Mutating a minibinder against a Rhodobacterales protein

The target was a Rhodobacterales protein containing an aromatic-ring-hydroxylating dioxygenase alpha subunit C-terminal domain, modelled with this sequence: MLVNSDALFPYPIEPGTRIVPEVTMRFPYRWWLNSELRLTADPEVRAAAFDLICISQDEDPPGTLPTNEEMLARMSGFTLDEWLRLMRRDPSPLHGWELANCGARGIRHYHPVCLRIAQEALSGDATP

The binder, 68 residues long, started as: DELASYEIYIAPNPPLYGNPADPDLIQVVARMRSESGRKPYEHSIVVKKDFSEEETEKAVLKRFEELQ

The site had several neighbouring parts. The binder's first strand paired with the target's N-terminal segment, around L2, V3 and S5. Its second and third strands lay against target T67, L99 and I107, its loops reached target M71, H95 and R105, and its helix met target L2, E70 and R88. Every structure here, and every rise, fall or lack of change in affinity, was estimated by computation rather than measured. Each design was built from, and compared with, the best one so far, the working design.

We begin with K39D, in a binder loop, for which predicted affinity increased. The lysine had rested against target H95 and hydrogen-bonded to the backbone of L94. The aspartate stayed against H95 and formed hydrogen bonds with both it and target S92, while binder R38 gained one to the backbone of target R88. These additions may have outweighed the nearby negative charge of target D90. K39D entered the working design.

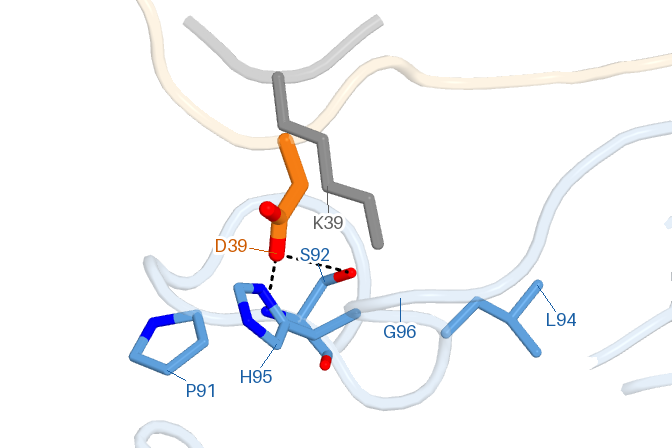
K39D near target S92, L94 and H95, with the old side chain gray, the new one orange and target residues blue. Here and below, any dashes link polar atoms that lie close in one sampled model; only those that persist from model to model count as bonds in the text.

Next came I10L, in the first strand, with the loop mutation P15G, and predicted affinity was lower. Isoleucine had leaned on target L2 and paired its backbone with V3 and S5, whereas leucine kept only a hydrogen bond to S5. Binder P15 had hardly reached the target, so disturbed strand pairing seemed the likelier cause, although glycine could also have loosened the loop.

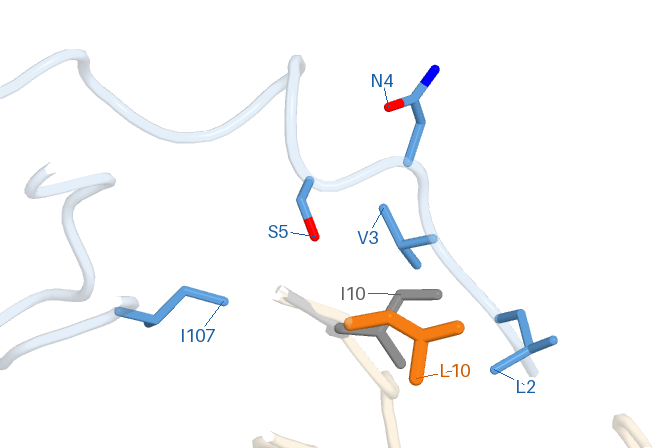
I10L beside target L2, V3, S5 and I107.

Combining I10F with the helix mutation R63L gave a large predicted loss. This design could not be placed reliably on the target, leaving no new contacts to interpret. A bulky ring might have crowded the strand pairing, and leucine could not preserve the arginine's salt bridge to target E70.

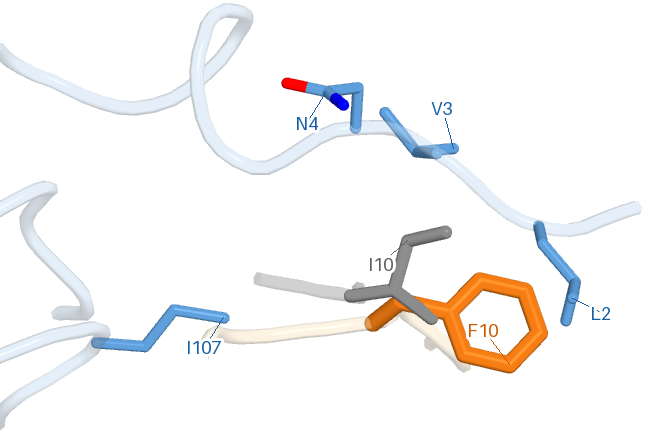
I10F laid onto the earlier design's pose, near target L2, V3 and I107.

With Y17D in a loop and E42V in the third strand, predicted affinity was higher. The tyrosine had touched target M71, while the aspartate found no steady partner. At binder position 42, glutamate had contacted target L99 and hydrogen-bonded to H109; valine sat against T67 and H109. A compact, strand-favoring side chain may have suited that spot, though neither mutation was tested alone. Both were carried forward.

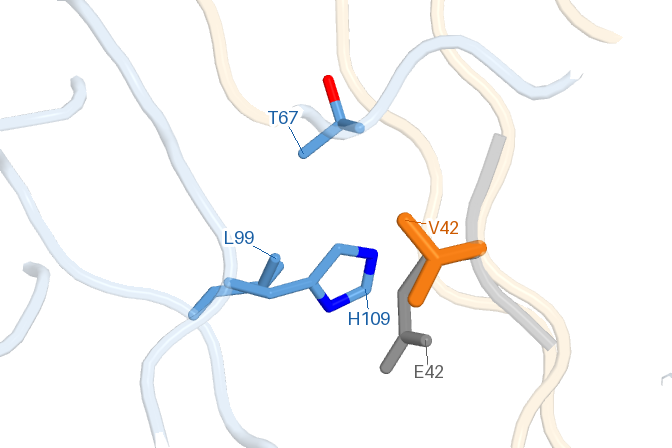
E42V among target T67, L99 and H109.

V29K, in the second strand, decreased predicted affinity sharply. Valine had nestled among target T67, L99 and I107. Lysine hydrogen-bonded to T67 but left both hydrophobic partners, and binder P14 came away from target R105 and G106. A long, charged side chain apparently fitted this largely nonpolar patch poorly.

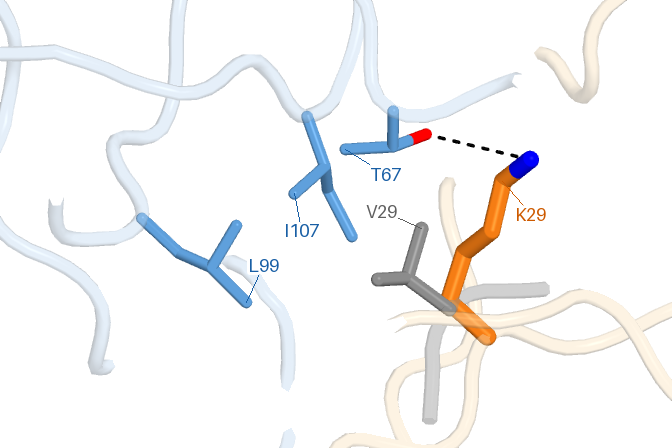
V29K with target T67, L99 and I107.

In the helix, E53Y brought a predicted loss. Glutamate had touched target L2 and hydrogen-bonded to its backbone. Tyrosine lay against M1 and L2 without that bond, suggesting that the polar link was worth more than the added surface contact.

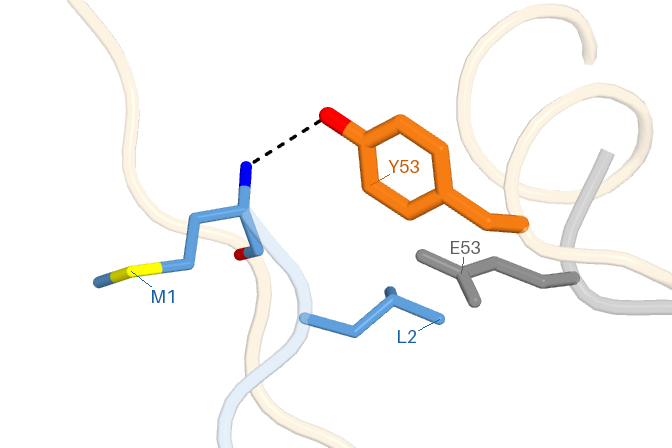
E53Y next to target M1 and L2.

The loop mutation L16F and the third-strand mutation H43F together produced a predicted gain. Binder F16 kept the leucine's contact with target M71 and added N68, while F43 settled against target E69, which histidine had only grazed. Binder D17 now reached target M71 and formed a salt bridge with R74. The rings may have filled the interface better, though their separate contributions were unknown. Both joined the working design.

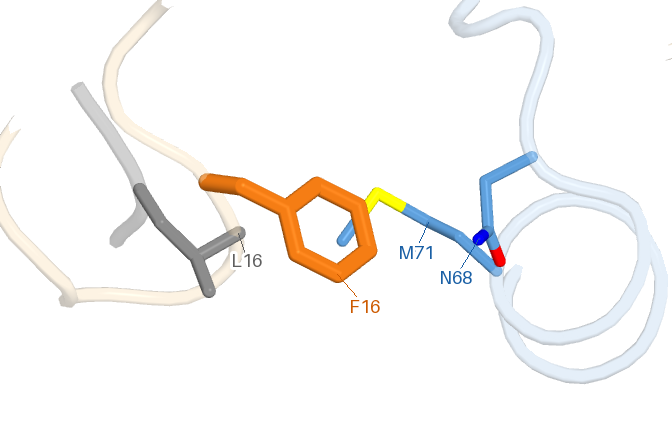
L16F beside target N68 and M71.

For I10A with F16Y, predicted affinity decreased. Alanine lost the contact with target L2 and the backbone pairing with V3 and S5, much as leucine had. Tyrosine, only a hydroxyl larger than phenylalanine, no longer stayed against target N68 and M71. Either change could have been responsible.

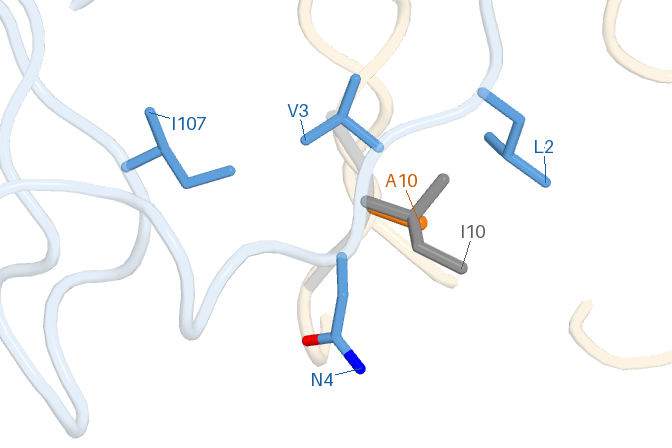
I10A near target L2, V3 and I107.

Pairing P14L, in a loop, with R63N also lowered predicted affinity. Proline had covered target R105 and G106, but leucine reached only R105, and the neutral asparagine gave up the salt bridge to target E70. Strand pairing at binder I10 was lost too, so the disturbance seemed to spread beyond the mutated positions.

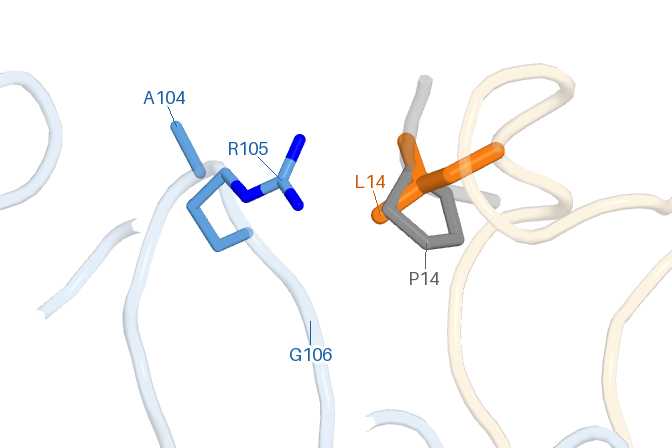
P14L alongside target A104, R105 and G106.

A design carrying A11P and F43L had much lower predicted affinity. Binder A11 had rested on target I107, and binder F43 on target E69, but their replacements only brushed those partners. Proline lacks a backbone amide hydrogen and often distorts strands, which might explain why the following binder loop also lost contacts at P14 and F16.

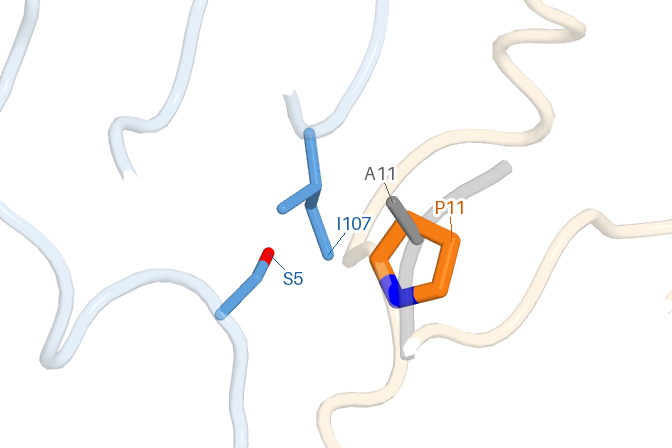
A11P near target S5 and I107.

I10V with D17Y left predicted affinity about unchanged. Valine preserved the contact with target L2 and the pairing with V3 and S5, perhaps because it branches at the beta carbon, as isoleucine does. Tyrosine traded the salt bridge with target R74 for hydrogen bonds to E59 and R108. The mutations could have been individually neutral or have offset each other, and neither was kept.

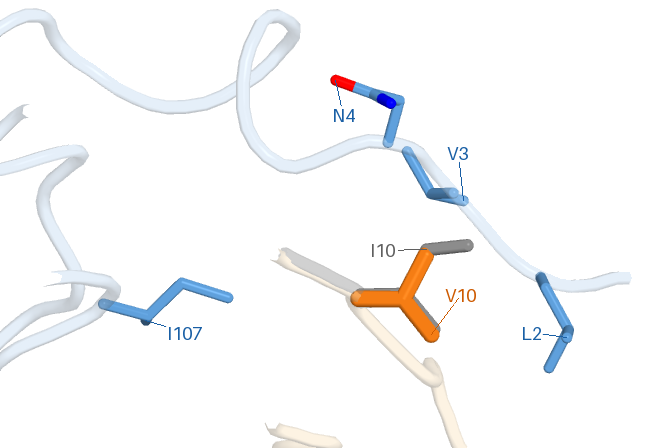
I10V beside target L2, V3 and I107.

D39G with V42R led to a large predicted loss. Glycine removed the aspartate's hydrogen bonds to target S92 and H95. Arginine kept the valine's contact with target H109 and added L99 and a bond to the backbone of W97, yet binder I10 lost its strand pairing. A looser loop, a crowding arginine or both may have shifted the binder.

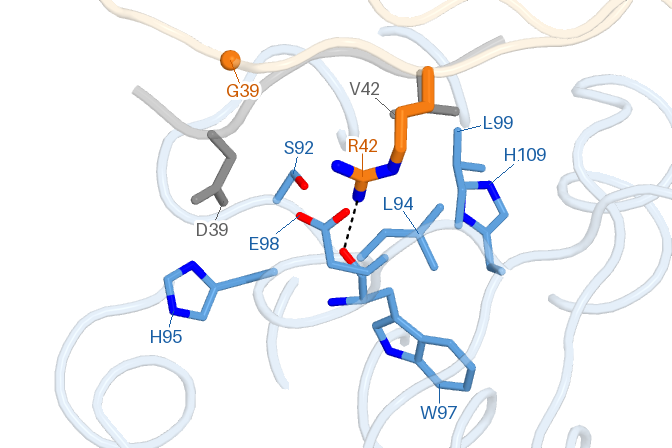
V42R and D39G with target S92, H95, W97, L99 and H109.

Predicted affinity decreased when I8F, in the first strand, was combined with F43Y. Binder position 8 still touched target L2 and paired with V3, and binder position 43 still met target E69. The contacts did not explain this result.

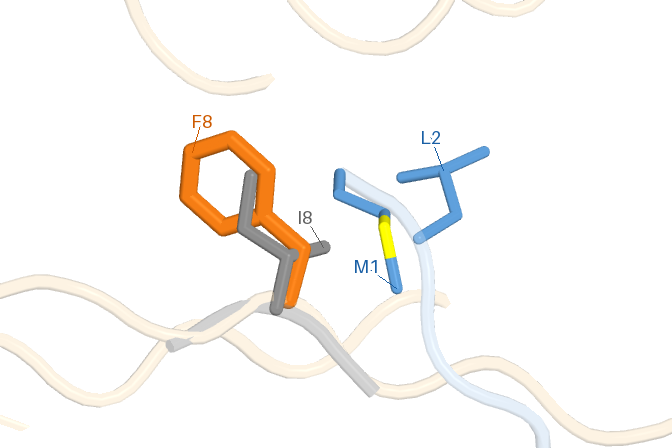
I8F next to target M1 and L2.

R31K, in the second strand, made essentially no difference to predicted affinity. Arginine had only skimmed target L99, and lysine had no lasting contact, so this position probably contributed little. The working design retained R31.

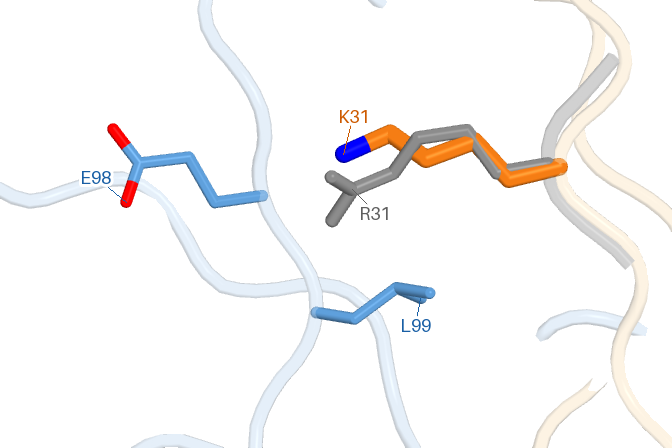
R31K near target E98 and L99.

On the same strand, Q27K left predicted affinity far lower. Glutamine had lain against target I107 and hydrogen-bonded to its backbone, while lysine did neither and merely grazed T67. Binder P14 and F16 also lost some of their earlier contacts. A neutral amide, able to both donate and accept hydrogen bonds, seemed better suited here than a charged amine.

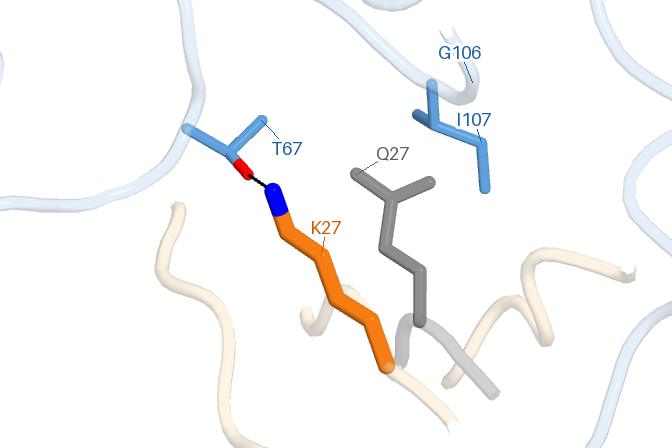
Q27K with target T67, G106 and I107.

I8F together with R63N gave a predicted loss. Phenylalanine kept the isoleucine's contacts and added backbone pairing with target M1, but asparagine again lost the salt bridge to target E70. That missing bridge was a plausible cause, although neither mutation was ever tried alone.

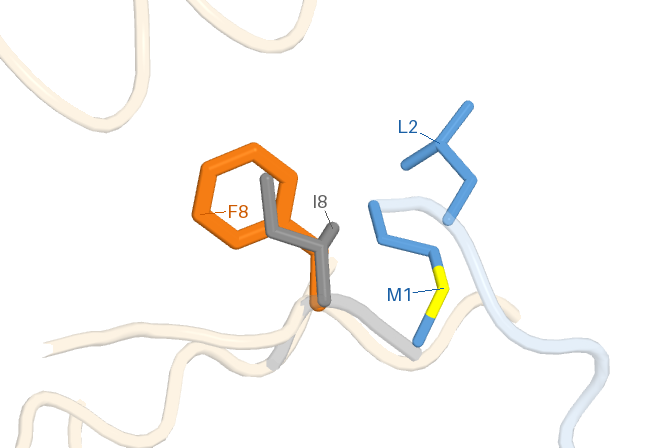
I8F beside target M1 and L2.

The best design overall carried L16F, Y17D, K39D, E42V and H43F. Its predicted affinity was much higher than at the start, and its interface was modelled with confidence. Its sequence was: DELASYEIYIAPNPPFDGNPADPDLIQVVARMRSESGRDPYVFSIVVKKDFSEEETEKAVLKRFEELQ

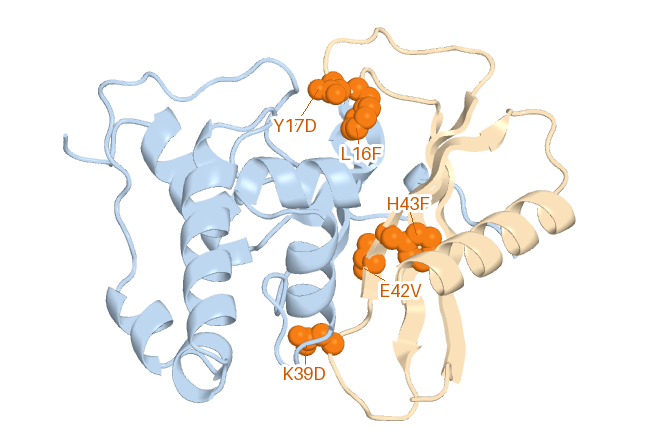
The whole final complex, with the target pale blue, the binder pale orange and side chains that differ from the start as orange spheres.

So what did this target want? The predictions favored a binder strand paired with target V3 and S5, with beta-branched isoleucine or valine at binder position 10. They favored a small hydrophobic residue at binder position 29, against target L99 and I107, and glutamine at 27 to bond with the target backbone. Around that core, they preferred aspartate at 39, facing target S92 and H95, and glutamate at 53, facing the target's N-terminal backbone. Support for binder F16, F43, V42 and the R63 salt bridge came only from paired mutations, and position 17 appeared more tolerant.

The clearest thing to avoid in these predictions was lysine at binder position 27 or 29, followed by tyrosine at 53. Designs also fared poorly when they included leucine, alanine or phenylalanine at 10, proline at 11, glycine at 39 with arginine at 42, or an uncharged residue at 63 opposite target E70.